The binder covers a mixed surface on the ribonuclease P protein component from Chloroflexota. Phenylalanines from a helix and a neighboring strand form a nonpolar patch, with a glutamate at its rim and a stretch rich in arginine and lysine to one side. All structures and binding effects described here are computed, and none has been measured.

Target sequence: MKLSRSQMMCRPSDFEEIFSQGSRYSCSIMTIWIKPNPNVPTKIGFSVNRKIGNSVNRNLVRRRLRESLRKLMPDQGWTLFISAKPIIVKRTFNQILSDLKNILFSHGVSL

The starting design is a minibinder of 81 residues: GLSPEVKHLLRAFVAYFDMNDPDRPWDELIEELLRAESPEEVKALLDRFIAKNYPPGAETRMPRAEVERAKRDLLRQVRAQ

The two are predicted to dock like this:
Amino acid sequence: MKLSRSQMMCRPSDFEEIFSQGSRYSCSIMTIWIKPNPNVPTKIGFSVNRKIGNSVNRNLVRRRLRESLRKLMPDQGWTLFISAKPIIVKRTFNQILSDLKNILFSHGVSL
Amino acid sequence: GLSPEVKHLLRAFVAYFDMNDPDRPWDELIEELLRAESPEEVKALLDRFIAKNYPPGAETRMPRAEVERAKRDLLRQVRAQ
């Protein structure tokens, strides 16, 4: 997936939809809401708040999440929101990718 | 406590603003909101948060007026549940 700016959640309705209709799953480093959305572009949102750390650490976490989703998500068919937990700064990129892969594949995501 | 439907609305409100103005303590607000037991308690929490984090004349990514409008819309939805 290219994960362009147009694939970022930006409307209040995007958030209302994912929290009311999405499946919620949590692991040690993040909570994920995911919903199938057939025949529309995949849309992605992140919460990486002040508890994670300074702006440098938060931007690194956002970059790693975006890169992981580029590798794992198809261009169409999903809406996904990720809330990072503070411990995520202690994980390597490969650990984040592996955790995301396991969650997403268990929810039926495939390329 | 408040219904699961109301809790979805609270999460959506906070997530939208957390993504668009992430330097405010939205993570603390949502924890308090999810423990609220009435729409009036939700309003009190939101009013206190806005007063502290969006004081008049502050330069913020989101204008206070937009947050106030979104608060009014949220409370209308919460009260309708």

Its first helix lies across the target's F15, F19 and F81, while the following loop and second helix face the target's N49, R50, K51 and R58. Each round mutates the best design so far, called the parent, and is judged against it. Mutations always refer to the binder.

Incorporating H8R, in round 1, is predicted to reduce affinity. In the parent, this first-helix histidine rests against the target's F19 and S20 and hydrogen-bonds to the F19 backbone. With arginine, no reliable bound arrangement emerges. The longer, charged side chain may be unable to make the same close approach.

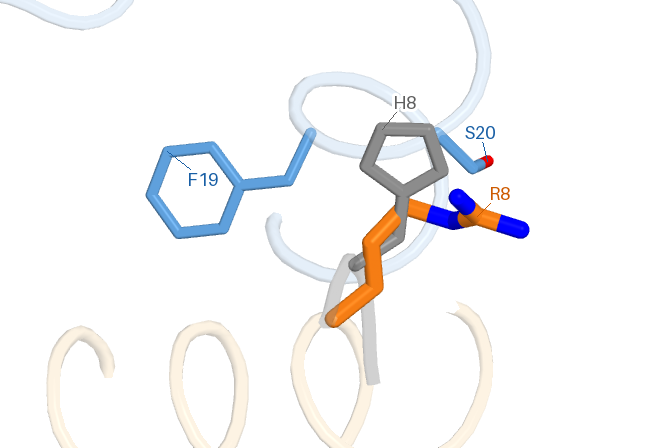
H8R beside the target's F19 and S20, with the old side chain in gray, the new one in orange and target residues in blue. Here and below, any dashes link polar atoms that lie close in one sampled model; the description keeps to bonds found in a majority of the models.

In round 2, the E31Q variant's predicted binding parallels the parent's. The glutamate, on the second helix, forms a salt bridge with the target's K51, whereas neutral glutamine finds no lasting partner. That bridge apparently contributes little here, as is common for charge pairs exposed to water. The parent stays.

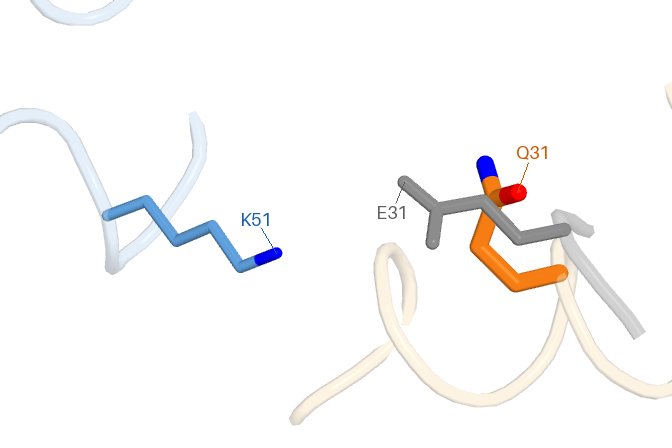
E31Q with the target's K51.

Round 3 combines D23V+E31Q, which is expected to leave the complex about as strong as before. The binder's loop residue D23 pairs with the target's R58 and hydrogen-bonds to R50 through its own backbone; valine only grazes R50. The bridge to K51 is also gone. Even together, these polar links seem dispensable in this parent, which is retained.

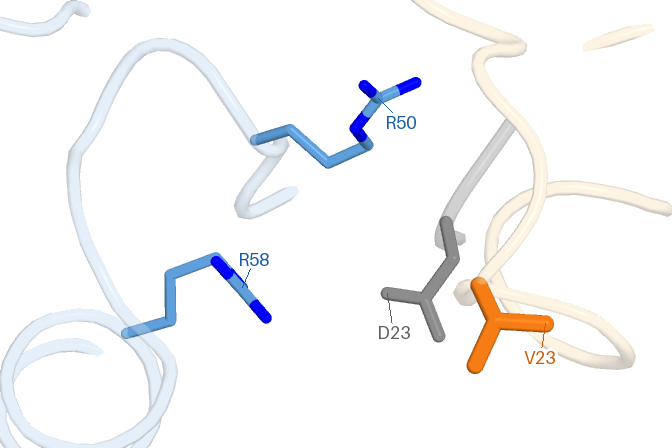
D23V with the target's R50 and R58.

The A12S variant of round 4 is dropped, with weaker predicted binding. The binder's A12 sits in the first helix, its methyl group against the target's F15 and E16. Serine leaves the model without a dependable pose. A hydroxyl is probably costly in so close a fit, and serine also favors helices less than alanine does.

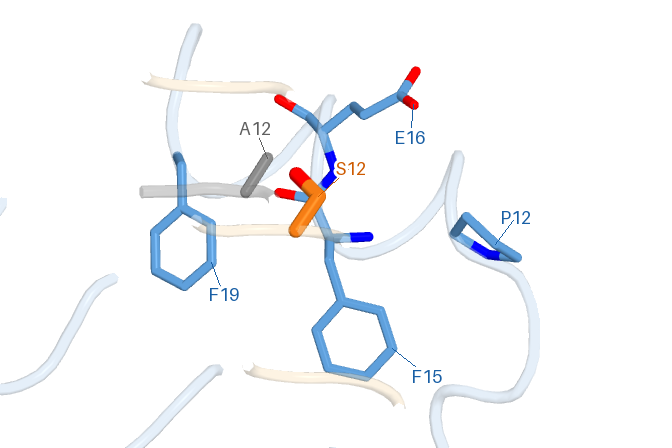
A12S among the target's P12, F15, E16 and F19.

Incorporating A15P in round 5 lowers the predicted affinity. One helical turn further along, the binder's A15 nestles among the target's F15, F19 and F81. The proline variant cannot be placed with confidence. Proline lacks the amide hydrogen that a helix needs, so it likely distorts the segment covering the aromatic patch.

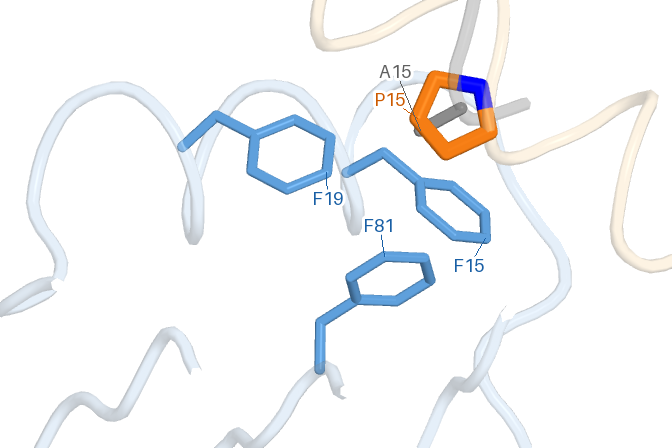
A15P with the target's F15, F19 and F81.

In round 6, the R24K variant's modelled binding is on a par with the parent's. Arginine and lysine at this loop position both merely brush the target's R50. The exchange preserves the charge at a marginal contact, and it is not carried forward.

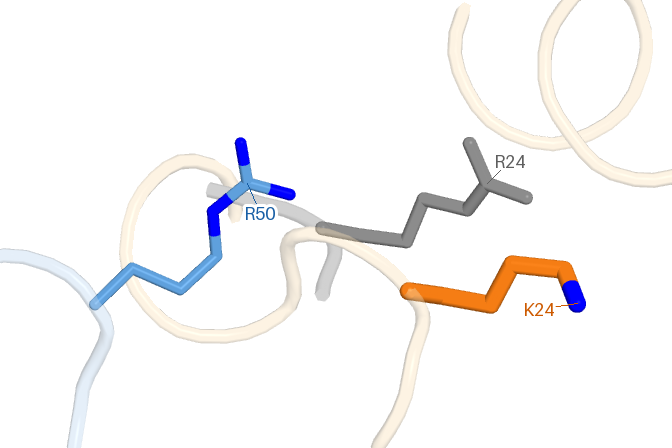
R24K near the target's R50.

Round 7 brings A15M, which is expected to leave the strength of the complex essentially unchanged. Methionine meets the same target residues as alanine: F15, F19 and F81. The site evidently accommodates a larger, flexible nonpolar group without rewarding it, which suggests that proline's difficulty lies in the backbone rather than in bulk. Alanine stays.

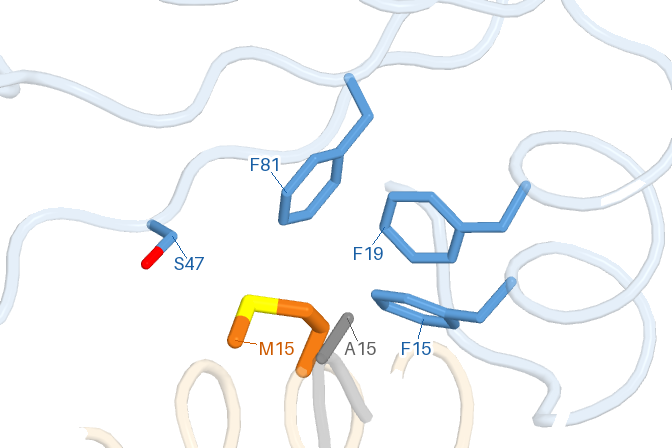
A15M with the target's F15, F19, S47 and F81.

The A12P variant of round 8 is set aside, as it is predicted to bind less well. Where alanine fits against the target's F15 and E16, proline yields no trustworthy pose. Like serine, it is a poorer helix former, so both results fit a need for a regular helix with a small nonpolar group here.

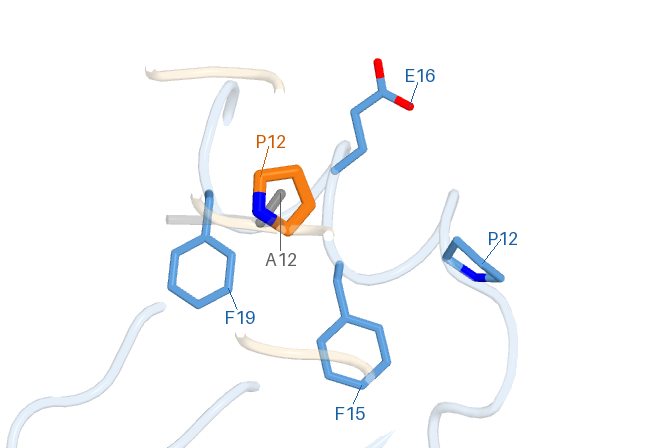
A12P among the target's P12, F15, E16 and F19.

Incorporating N20Q+Q77R in round 9 is predicted to boost affinity greatly, and this variant becomes the parent. On the fourth helix, the binder's Q77 only skims the target's E16, but arginine has the length and charge to form a salt bridge with it. In the first helix, N20 has no steady partner, and glutamine lightly touches the target's C10. Elsewhere, the binder's D27 gains a hydrogen bond to the target's R50 backbone, while E31 loses its bridge to K51. The new charge pair is the most plausible explanation, although neither mutation is tested alone.

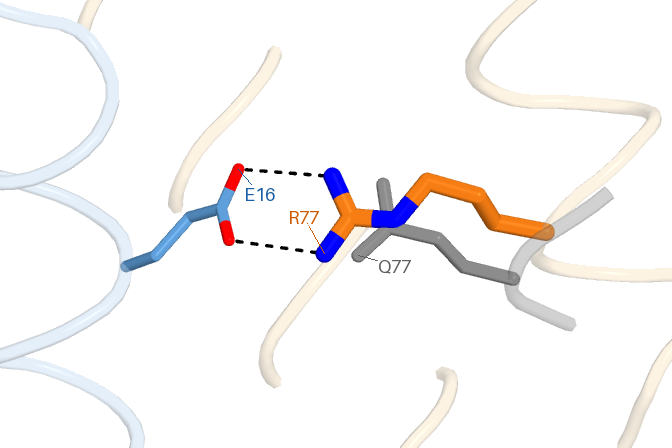
Q77R with the target's E16.

In round 10, the H8A+R11I variant's predicted binding falls short of the new parent's. Alanine gives up the hydrogen bond to the target's F19 backbone and hardly reaches F19 or S20. The binder's R11, also in the first helix, lies against the target's F19 and W33, despite the like charge of the target's R24 nearby; isoleucine keeps only F19. The binder's D27 also loses its hydrogen bond, though D23 gains a bridge to the target's R58. Thinner coverage of the aromatic surface may be responsible, but the two mutations cannot be separated.

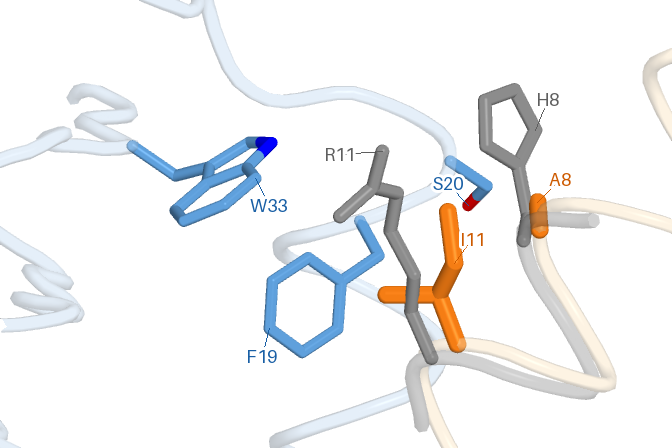
H8A+R11I with the target's F19, S20 and W33.

Round 11 introduces A12G+Y16A, which is expected to weaken the complex severely. Without its methyl group, position 12 retains only faint contacts around the target's F15 and E16. The binder's Y16, in the same helix, spans the target's R11, P12 and F15; alanine no longer reaches that arginine. The binder's R11 also leaves the target's W33. Salt bridges gained with the target's R58 and K51 do not compensate. Together, the truncations probably hollow out the central packing, and glycine may loosen the helix.

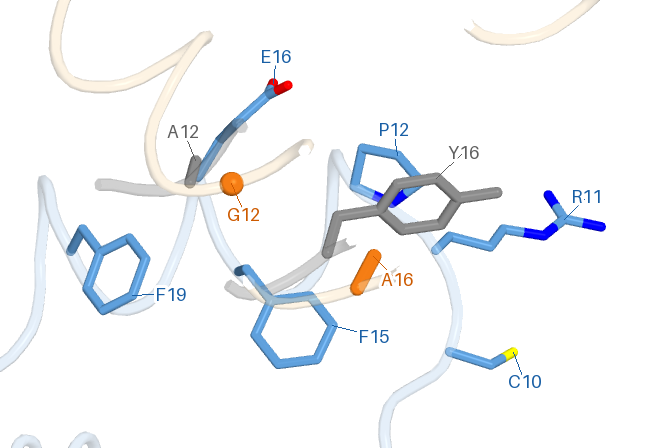
A12G+Y16A with the target's C10, R11, P12, F15, E16 and F19.

The D27G variant of round 12 is a keeper, predicted to bind better, and becomes the parent. The aspartate, on the second helix, leans on the target's N49 and R50 and hydrogen-bonds to the R50 backbone. Glycine makes only glancing contact with the target's S47 and N49, but the binder's neighboring E28 now settles against N49. Removing a side chain may let this helix seat more comfortably, even at the cost of a hydrogen bond.

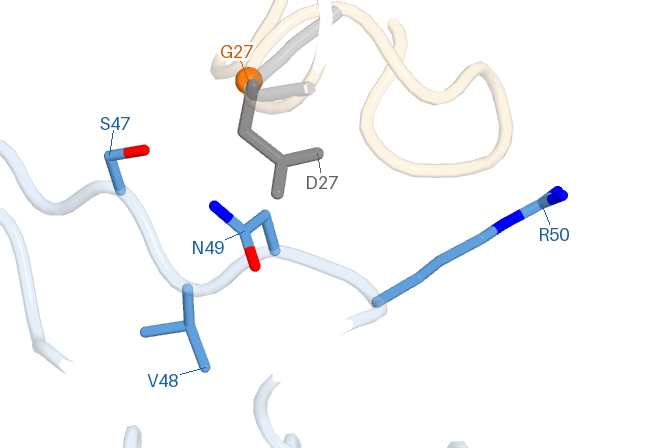
D27G with the target's S47, V48, N49 and R50.

Incorporating R11K+R77N in round 13 sharply reduces the predicted affinity. Lysine keeps the charge and the contact with the target's F19 but loses W33, perhaps because it lacks arginine's flat guanidinium group. Asparagine, short and neutral, abandons the salt bridge to the target's E16. The result agrees with round 9 in pointing to the binder's R77, though either loss could contribute.

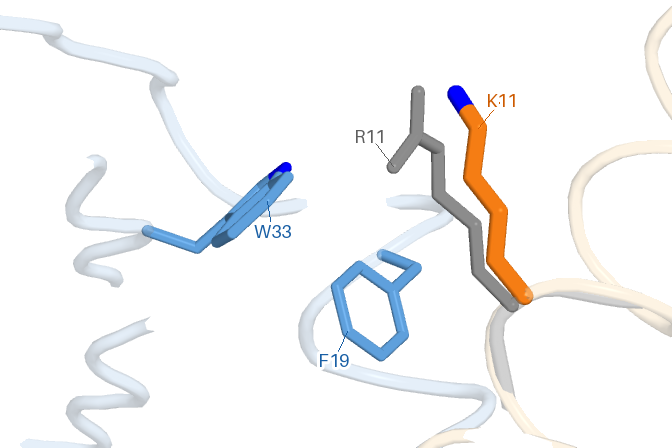
R11K with the target's F19 and W33.

In round 14, the H8Q variant underperforms the parent in predicted binding. Glutamine still lies against the target's F19 but loses both the S20 contact and the hydrogen bond to the F19 backbone. A polar group alone seems insufficient; it must presumably sit at the right distance.

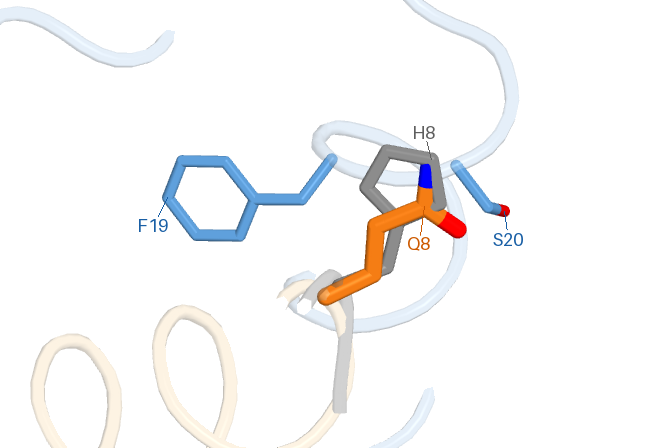
H8Q with the target's F19 and S20.

Round 15 tests P25G, which is expected to strengthen the complex and gives a new parent. Proline and glycine in this loop both make only slight contact with the target's R50. Elsewhere, the binder's D23 regains its salt bridge with the target's R58, and E31 its bridge with K51. A freer loop may fit the basic surface better. Since removing those bridges costs little in round 3, they may reflect the improved fit more than cause it.

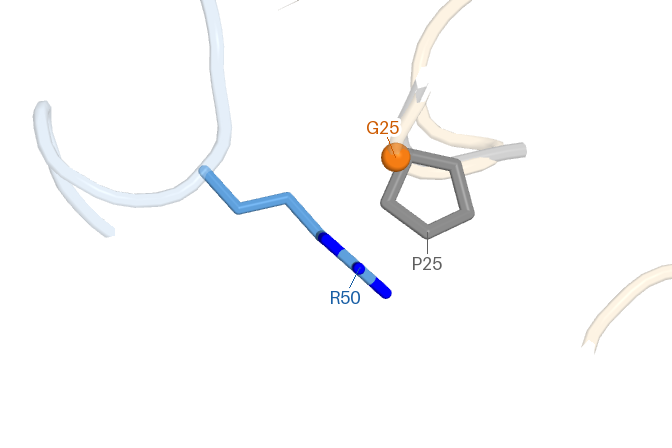
P25G near the target's R50.

The L9D+P22F variant of round 16 is discarded for weaker predicted binding. In the binder's loop, phenylalanine turns proline's faint touch on the target's R62 into real packing. In the first helix, however, aspartate loses leucine's light contact with the target's E16, and the bridge from the binder's R77 to E16 disappears. The added negative charge may disturb that pair, but the effect of either mutation alone is unknown.

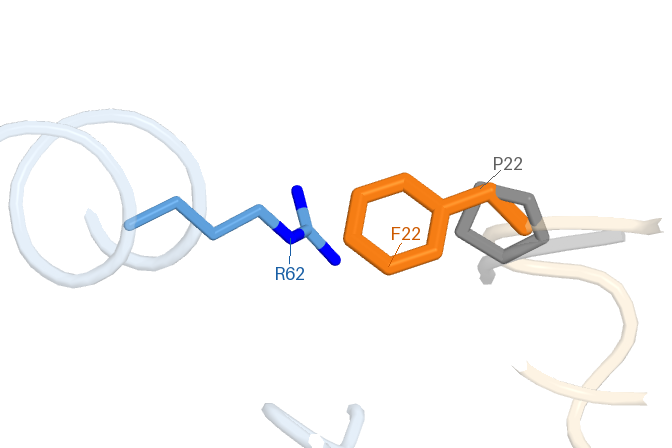
P22F with the target's R62.

Incorporating H8N in round 17 is not predicted to alter affinity appreciably, so histidine stays. Asparagine loses the target's S20 but preserves both the packing against F19 and the hydrogen bond to its backbone. Its amide nitrogen can stand in for a histidine ring nitrogen at a similar reach. Glutamine and alanine miss this bond and arginine gives no reliable pose, so the bond appears to matter more than the ring.

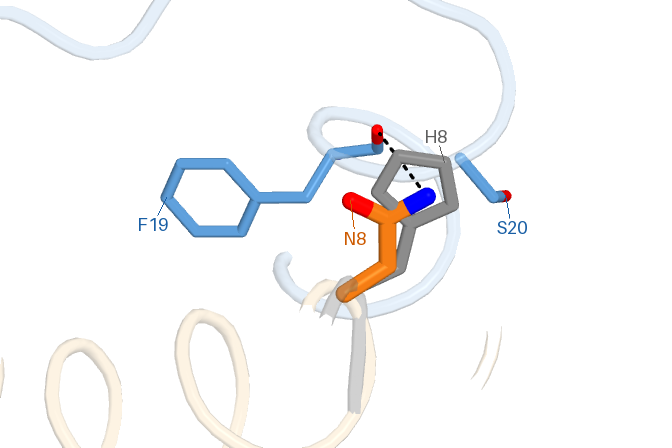
H8N with the target's F19 and S20.

The best design is the parent from round 15, carrying N20Q+P25G+D27G+Q77R. It has a confidently modelled interface and is predicted to bind far better than the starting design.

Final sequence: GLSPEVKHLLRAFVAYFDMQDPDRGWGELIEELLRAESPEEVKALLDRFIAKNYPPGAETRMPRAEVERAKRDLLRRVRAQ

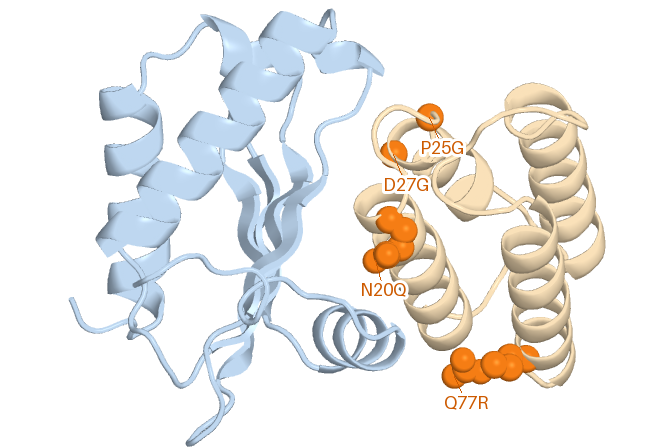
The whole final complex, with the target in pale blue, the binder in pale orange and side chains that differ from the start as orange spheres.

The predictions favor an unbroken helix across the target's F15, F19 and F81. On that binder helix, position 8 wants histidine or asparagine to bond with the target's F19 backbone, position 12 wants alanine, and position 15 accepts alanine or methionine. The binder's R11, against the target's F19 and W33, and its Y16, over the target's P12 and F15, seem worth keeping, although both are changed only in pairs. The binder's D18 and M19 also contact the target but are untested.

Around that core, the predictions favor arginine at binder position 77, facing the target's E16, and glycine at positions 25 and 27. In the final model, the binder's D23 pairs with the target's R58 and R62, E31 pairs with K51, and E28 pairs with R50 while hydrogen-bonding to the backbone of R50 and K51. Of these, D23 and E31 appear replaceable, at least in the starting design. The changes to avoid are proline or serine at position 12, proline at 15, arginine or glutamine at 8, trimming the central side chains together, and probably added negative charge near the target's E16.